# Recognizing a charged surface on PqqA binding protein

The site on PqqA binding protein from Hyphomicrobiales posed a problem of polar recognition. Arginines and carboxylates lay among loop segments and a few hydrophobic side chains. Such charged groups are well hydrated, so a binder that covers them must compensate for the water it displaces.

Target sequence: MSGEAPPLSPAVVPRLPRGVRFSRDEARGRFVLLAPERILEPDEIAVEILRRIDGEATLGEIVDQLARDFAAPREEVAADVEEFLRGLNEKGMIEL

Starting antibody Fv: VH: QVQLQESGPGLVKPSQTLSLTCTVSAYDDDDYYIWNWIRQHPGKGLEWIGYIDDEGNTKYNPSLKSRVTISRDTSKNQFSLKLSSVTAADTAVYYCARKYGRGAFSSWGQGTTLTVSS VL: DIQMTQSPSSLSASVGDRVTITCRASQNIDIDLAWYQQKPGKVPKPLIYSADILKSGVPSRFSGSGSGTDFTLTISSLQPEDVATYFCHQSYSLPWTFGAGTKLELK

A model of the two together, with the target as the first chain:
Amino acid sequence: MSGEAPPLSPAVVPRLPRGVRFSRDEARGRFVLLAPERILEPDEIAVEILRRIDGEATLGEIVDQLARDFAAPREEVAADVEEFLRGLNEKGMIEL
Amino acid sequence: QVQLQESGPGLVKPSQTLSLTCTVSAYDDDDYYIWNWIRQHPGKGLEWIGYIDDEGNTKYNPSLKSRVTISRDTSKNQFSLKLSSVTAADTAVYYCARKYGRGAFSSWGQGTTLTVSS
Amino acid sequence: DIQMTQSPSSLSASVGDRVTITCRASQNIDIDLAWYQQKPGKVPKPLIYSADILKSGVPSRFSGSGSGTDFTLTISSLQPEDVATYFCHQSYSLPWTFGAGTKLELK
């Protein structure tokens, strides 16, 4: 059995934890992910994922929307979204 | 499923203070929310009054700022609106509403009608 | 304050029609725009946020587009249950402001 985490359930609803905010940097016109001890500047793909985190949409719905909107293979989008969310989760910047 | 419900008087006389309370039930407080008061004037659109966040910070519409106070009682899962020196122009349906992050106002109370009558 | 101008103020359309409602901001609001549906006697219900993201549970015939100052809500094929007043709302700059609404009726 490998040490890899199992796939996230498509029913999981990603949420930004208390103290973490997805916000616009007014001075620079860029989106940032603000946390108590760090600021992350998400790239364009990460911004599209974060825009869809509204505390109600499931992982499955987010992947469906992104695959449709970007005309991309759903399986590839799912893998990329899951990798991104796990990375944020390890940093304590998203709850899954 | 979170539920919000407004309570308060339906009729207030000019120059009095309106006091409304929003009771929040079936609420999981793991996330950061913004708790808003919004009103809808008869036959017209919606006006944002102000909010209080989960940290107690408030923001008010400048058009109402001198007359409005929003406060929160976390022990009762309530937040309240006080609007002083009311006039007929304050007649409206008053809603409380919850906002998550940069999203929409996703949960609304049923609304409570306030009439200011001389 | 950022003014939100909706047009038209009202319109009538038939079942199956494509319906377009517009919203113009008096200054740049990037993509911080939401659309709400309010049926008679009901509370407002969010349809779209961040200009083009459909809320969960909202029928796919609804879509949003635009950025900056000009935004559009589209209903691709009008259904009888879509009779309502539609509002846009900006959350870019305080005070947050709503459009005056567009009343949609069946012919």

HC and LC mark the binder's heavy and light chains, and residues without a chain label belong to the target. Numbering is sequential along each chain. All structures and binding effects were computed, and would have to be checked by experiment. Each mutant was made from, and compared with, the reference, meaning the best design up to that point.

## 1. LC Y49G

LC Y49G was predicted to impair binding. This framework tyrosine had rested against D54 and hydrogen-bonded to both D54 and the R52 backbone. Glycine has no side chain to supply these contacts, which probably explains why the mutant could not be placed reliably.

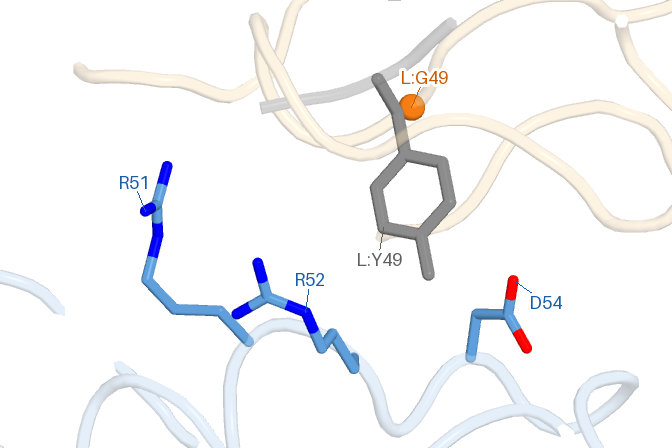
LC Y49G near R51, R52 and D54, with the old side chain gray, the new one orange and target residues blue. The close-ups each come from a single predicted structure, whose polar contacts are dashed; only those that persist from model to model count as bonds in the text.

## 2. HC Y100F/LC S56N

Predicted affinity fell sharply with HC Y100F/LC S56N. In the reference, the CDR-H3 tyrosine hydrogen-bonded to the L16 backbone and lay against D54 and G55, while the CDR-L2 serine bonded to E61. The mutant had no well-defined binding mode. Loss of the tyrosine hydroxyl was a plausible cause, but was not tested alone.

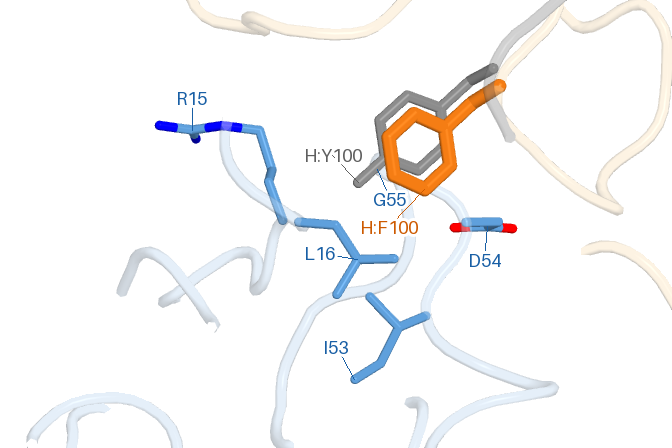
HC Y100F with R15, L16, I53, D54 and G55.

## 3. HC S106R/LC Y49P

HC S106R/LC Y49P was computed to be strongly unfavorable. Proline removed the side chain that had engaged R52 and D54, and a bulky arginine replaced a CDR-H3 serine that only grazed E56. No dependable structure emerged, and either substitution could have contributed.

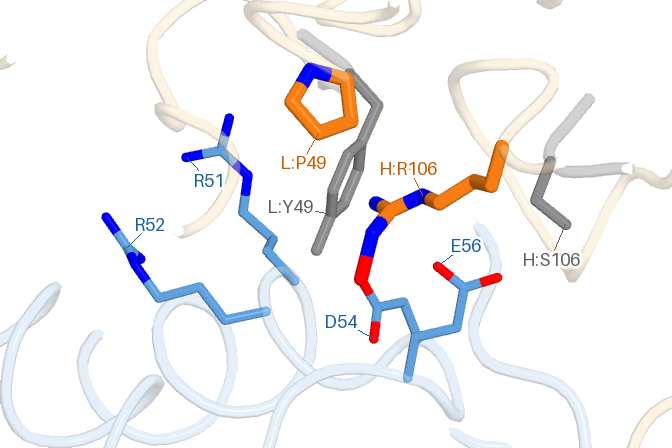
HC S106R/LC Y49P with R51, R52, D54 and E56.

## 4. HC D30K

HC D30K was predicted to destabilize the complex. This CDR-H1 aspartate sat near the similarly charged E95, so a lysine might have turned repulsion into attraction. Instead the binder's placement became uncertain, a result the original contacts did not explain.

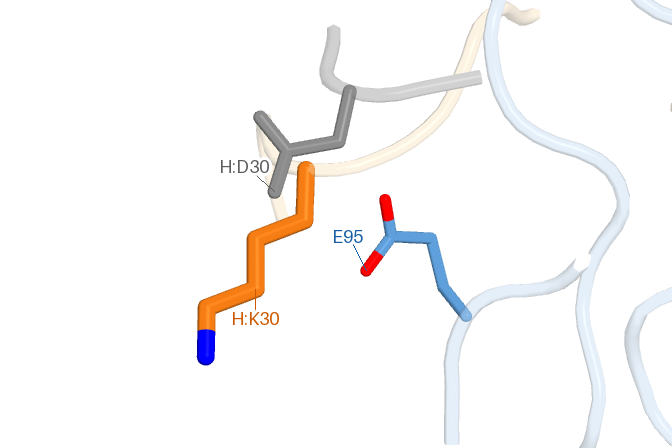
HC D30K beside E95.

## 5. HC Y32N

Predicted affinity rose sharply with HC Y32N, which became the reference. The CDR-H1 tyrosine had leaned on R21, whereas asparagine settled against L16 and hydrogen-bonded to the backbone of L16 and V20. A compact amide apparently suited the peptide groups of this loop better than a large ring.

Elsewhere, HC Y33 gained a hydrogen bond to the G55 backbone, LC Y92 bonded to E26, and HC R98 formed a salt bridge with E56, although HC D31 lost contact with R15.

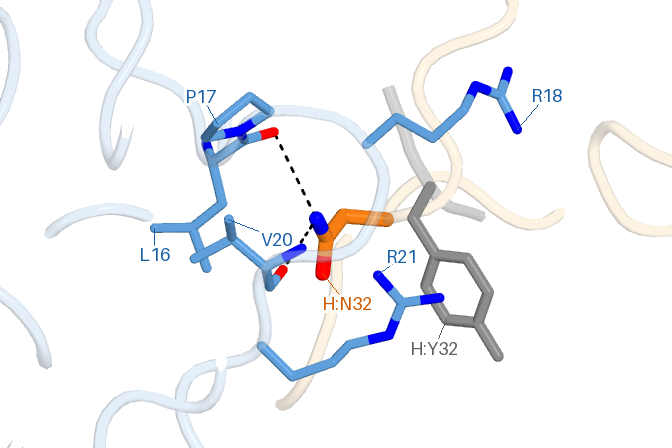
HC Y32N with L16, P17, R18, V20 and R21.

## 6. HC D31L/Y100H

HC D31L/Y100H was predicted to improve binding, and both substitutions were carried forward. The CDR-H1 aspartate had contacted R18 and the G19 backbone, while leucine lay against R15 and E95, perhaps using their aliphatic stems.

Histidine preserved the tyrosine's hydrogen bond to the L16 backbone and added bonds to the backbone of I53 and G55, consistent with imidazole's ability to donate and accept. The pair was favored despite lost salt bridges, including that between LC K55 and D54.

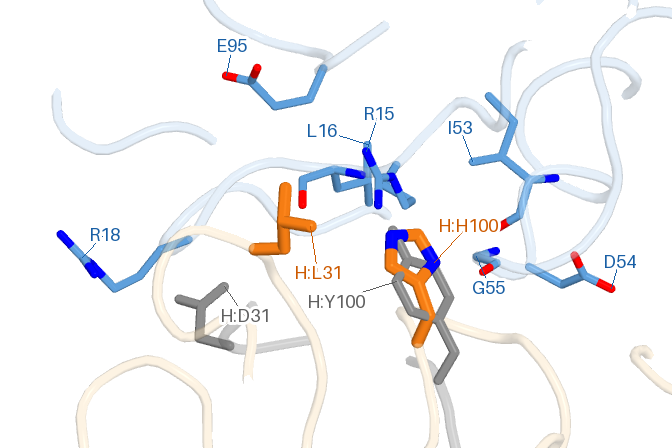
HC D31L/Y100H with R15, L16, R18, I53, D54, G55 and E95.

## 7. HC Y33W/R98K

HC Y33W/R98K left predicted affinity essentially unchanged, and the reference stood. In CDR-H1, tryptophan still touched G55 but lacked the tyrosine's backbone hydrogen bond and its contact with R15. The CDR-H3 lysine, like the arginine before it, scarcely reached the target. A new salt bridge between LC D32 and R24 may have helped offset the losses.

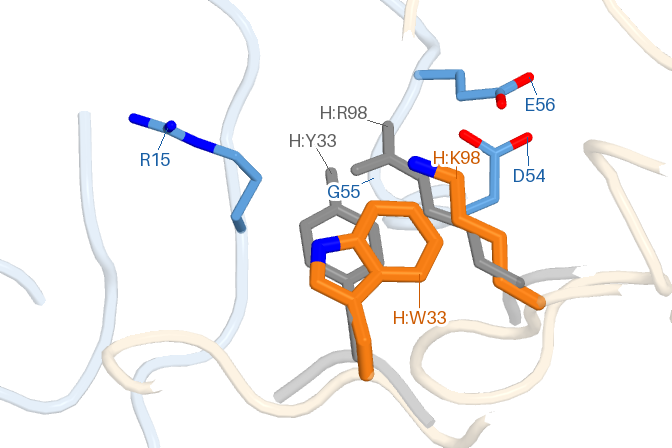
HC Y33W/R98K with R15, D54, G55 and E56.

## 8. HC H100N/R102N

The CDR-H3 mutant HC H100N/R102N was computed to be unfavorable. Histidine had spanned R15, L16 and the I53–G55 loop, but its replacement engaged only D54. HC N102 gained hydrogen bonds to the L50 and I53 backbone, yet touched only F22 where arginine had also covered F31. The smaller side chains probably sacrificed more surface than the new bonds repaid.

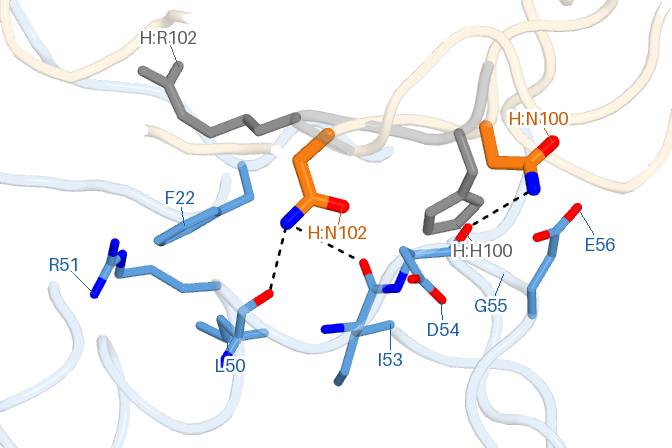
HC H100N/R102N with F22, L50, I53, D54 and G55.

## 9. HC E55L/A104P

HC E55L/A104P was predicted to stabilize the complex and became the reference. In CDR-H2, leucine kept the glutamate's contact with R18 but gave up its salt bridge to R21. In CDR-H3, proline brushed D54, where alanine had made no lasting contact.

LC K55 regained its salt bridge with D54, while HC Y33 drew back from R15 and G55. Proline may have stiffened its loop in a useful shape, but the effects of the substitutions were not separated.

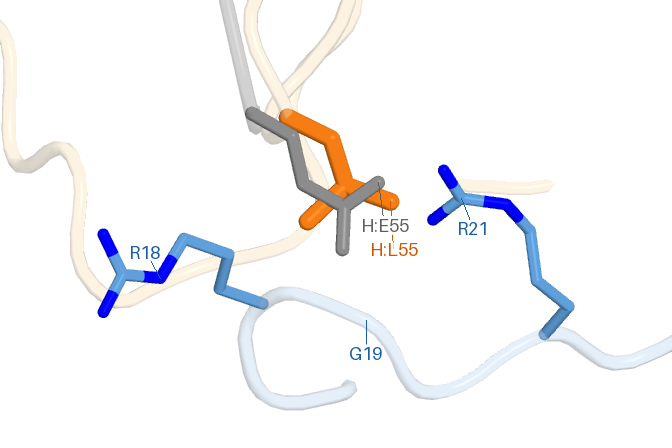
HC E55L with R18, G19 and R21.

## 10. HC D54Y/R102L

HC D54Y/R102L was predicted to impair binding severely. The CDR-H2 tyrosine retained contact with R18 and a hydrogen bond to the G19 backbone, but could not replace the aspartate's salt bridge to R21. Neighboring HC D53 lost its bridge to R21 too. In CDR-H3, leucine reached F22 but not F31, so both charge pairing and aromatic coverage appeared to suffer.

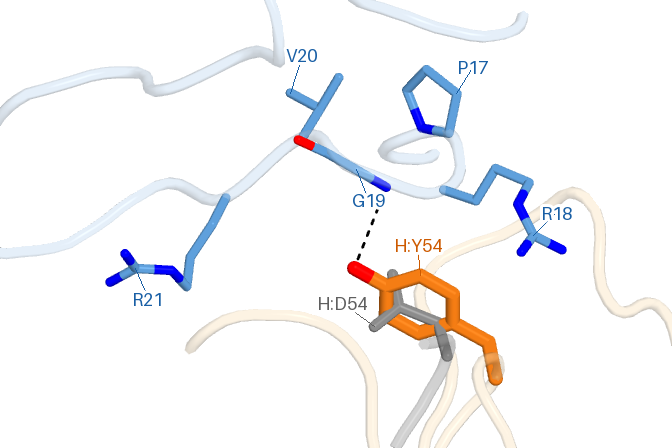
HC D54Y with P17, R18, G19, V20 and R21.

## 11. HC Y33R

HC Y33R was computed to be highly unfavorable. The tyrosine had only skimmed R15 and G55, and arginine found no steady partner, so direct contacts explained little. Nearby, however, HC D30 lost its main-chain hydrogen bond with R18, and HC L31 left R15 and E95. This suggested that the aromatic ring helped position CDR-H1, a role tryptophan could presumably also fill.

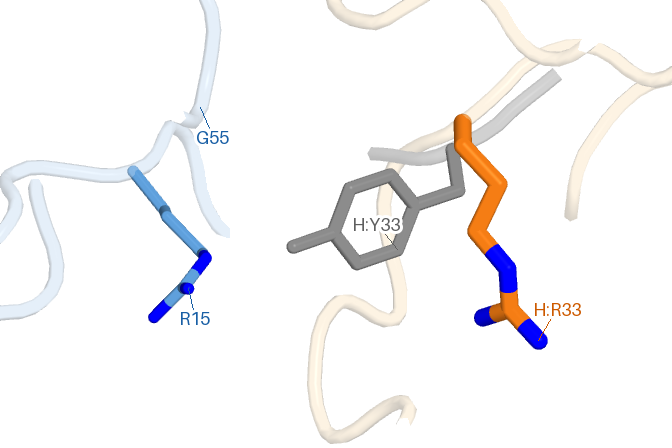
HC Y33R with R15 and G55.

## 12. HC L55M/LC S56N

HC L55M/LC S56N was computed to be about neutral and was not retained. Methionine lay against R18 as leucine had, and asparagine kept the serine's hydrogen bond to E61 while also touching A57. This tolerance pointed to HC Y100F as the likelier liability in mutant 2, although the backgrounds differed.

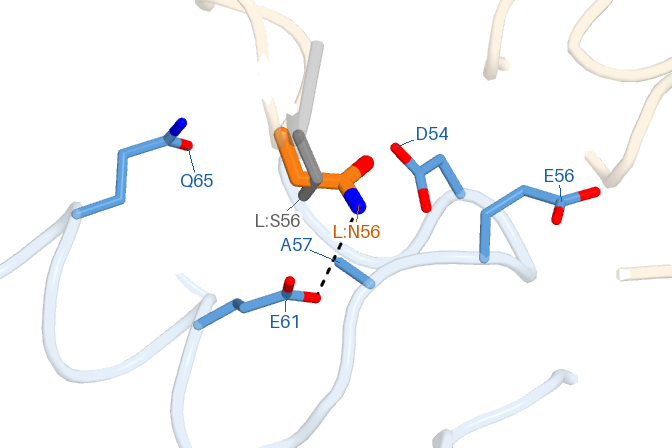
LC S56N with D54, E56, A57, E61 and Q65.

## 13. HC N32M/LC Y49R

Predicted affinity fell steeply with HC N32M/LC Y49R. Methionine lacked the amide that had bonded to the V20 backbone, and arginine replaced the phenol that had engaged D54. Although arginine was opposite in charge to D54, no reliable arrangement of the complex emerged. Either loss could have been responsible.

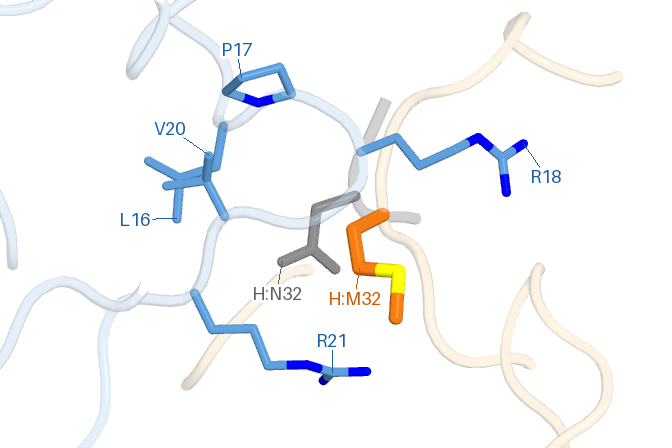
HC N32M with L16, P17, R18, V20 and R21.

## 14. HC L55Y/LC D30W

HC L55Y/LC D30W was predicted to destabilize the complex greatly. The CDR-L1 aspartate had formed a salt bridge with R24, whereas tryptophan lay against F22, F31 and R51. HC Y55 gave up the leucine's contact with R18 and merely grazed P73. The binder had changed orientation, and the new aromatic contacts evidently did not compensate.

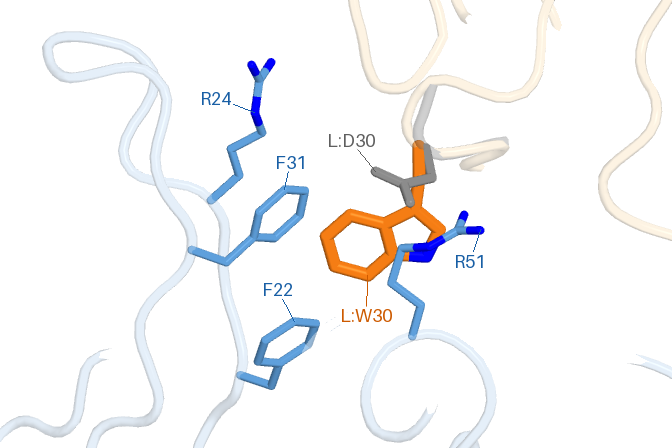
LC D30W with F22, R24, F31 and R51, the old binder superimposed on the new pose.

## 15. LC K55H

LC K55H was predicted to impair binding. The CDR-L2 lysine had formed salt bridges with D54 and E56, which histidine hardly reached. Being shorter and mostly uncharged at neutral pH, histidine was probably a poor partner for this acidic patch. A new hydrogen bond from HC S106 to E56 did not make up the difference.

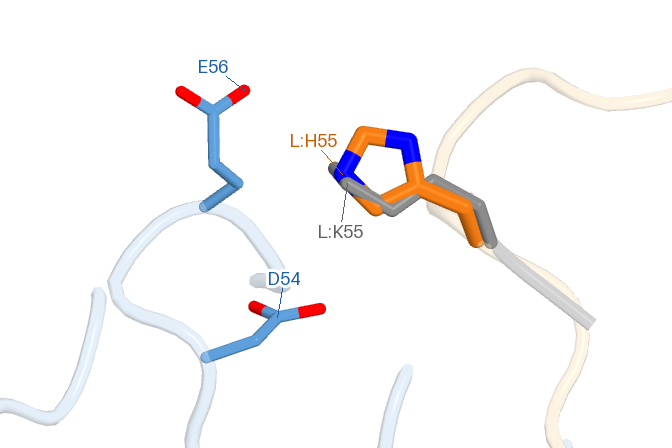
LC K55H with D54 and E56.

## 16. HC L31D

The reversion HC L31D was computed to be unfavorable. Aspartate gained a salt bridge with R18, but surrendered the leucine's packing against R15 and E95 and put negative charge near E95. The main-chain hydrogen bonds from HC D30 to R18 and HC N32 to L16 also disappeared, though other contacts formed nearby. This single substitution supported a contribution from leucine itself, possibly through keeping CDR-H1 aligned with the target loop.

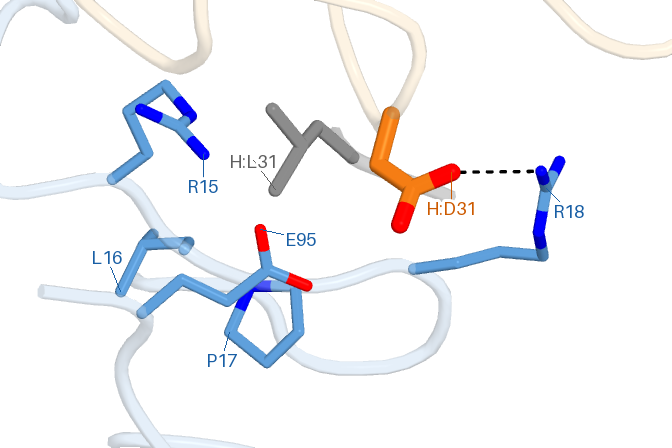
HC L31D with R15, L16, P17, R18 and E95.

## 17. HC D29E/R102Y

Predicted affinity fell with HC D29E/R102Y. Either acid in CDR-H1 made only glancing contact with R18, and tyrosine covered F22 and F31 as arginine had. LC D32 even gained a salt bridge with R24, so the contacts did not account for the decline.

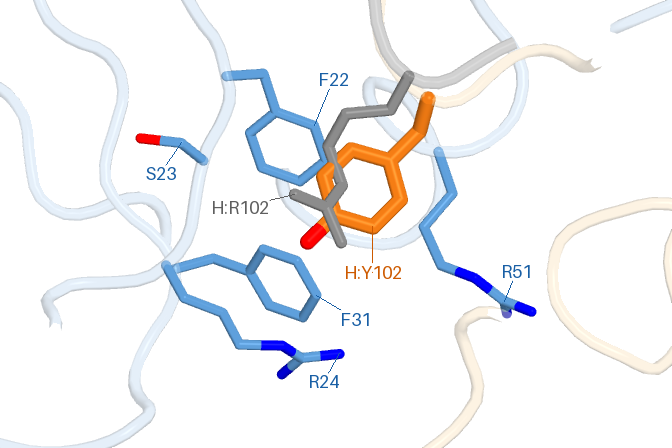
HC R102Y with F22, S23, R24, F31 and R51.

## What the predictions favored

The best design was mutant 9, carrying HC D31L/Y32N/E55L/Y100H/A104P with an unchanged light chain. Its interface was modelled with confidence, and it was predicted to bind far better than the starting Fv.

Final sequence: VH: QVQLQESGPGLVKPSQTLSLTCTVSAYDDDLNYIWNWIRQHPGKGLEWIGYIDDLGNTKYNPSLKSRVTISRDTSKNQFSLKLSSVTAADTAVYYCARKHGRGPFSSWGQGTTLTVSS VL: DIQMTQSPSSLSASVGDRVTITCRASQNIDIDLAWYQQKPGKVPKPLIYSADILKSGVPSRFSGSGSGTDFTLTISSLQPEDVATYFCHQSYSLPWTFGAGTKLELK

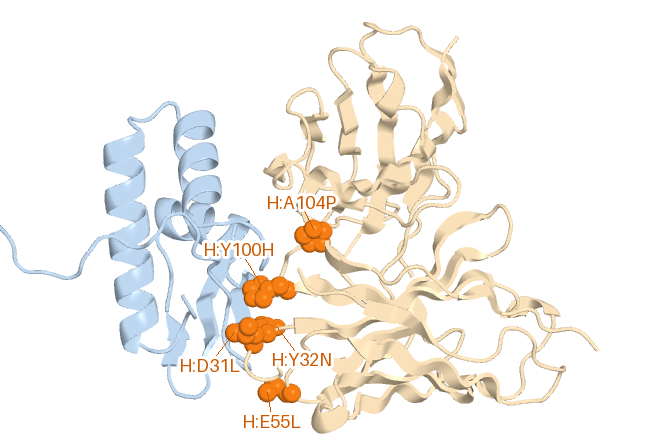
The final complex, with the target pale blue, the binder pale orange and side chains that differ from the start as orange spheres.

The predictions favored compact polar side chains that could bond to the target's backbone. The clearest case was HC N32, against L16 and V20, while HC H100 spanned L16 and the D54–G55 turn. Around them, HC L31 offered a nonpolar surface to R15 and E95, leucine or methionine at HC position 55 met R18, and the long HC R102 covered F22 and F31. An aromatic residue at HC position 33 seemed to support CDR-H1, and proline was accommodated at HC position 104.

The favored interface also matched charges locally: HC D53 and HC D54 with R21, LC D30 with R24, LC D52 with R51, and LC K55 with D54 and E56. LC Y49 added a ring and a hydrogen bond at D54, and a small polar residue at LC position 56 served E61.

The predictions argued against replacing LC Y49, trading paired charges for bulky rings, or removing hydrogen-bonding groups at HC positions 32 and 100, though much of that evidence came from double mutants. They also disfavored lysine, aspartate and arginine at HC positions 30, 31 and 33, respectively. Even on so charged a surface, a nearby opposite charge was not enough to make a substitution favorable.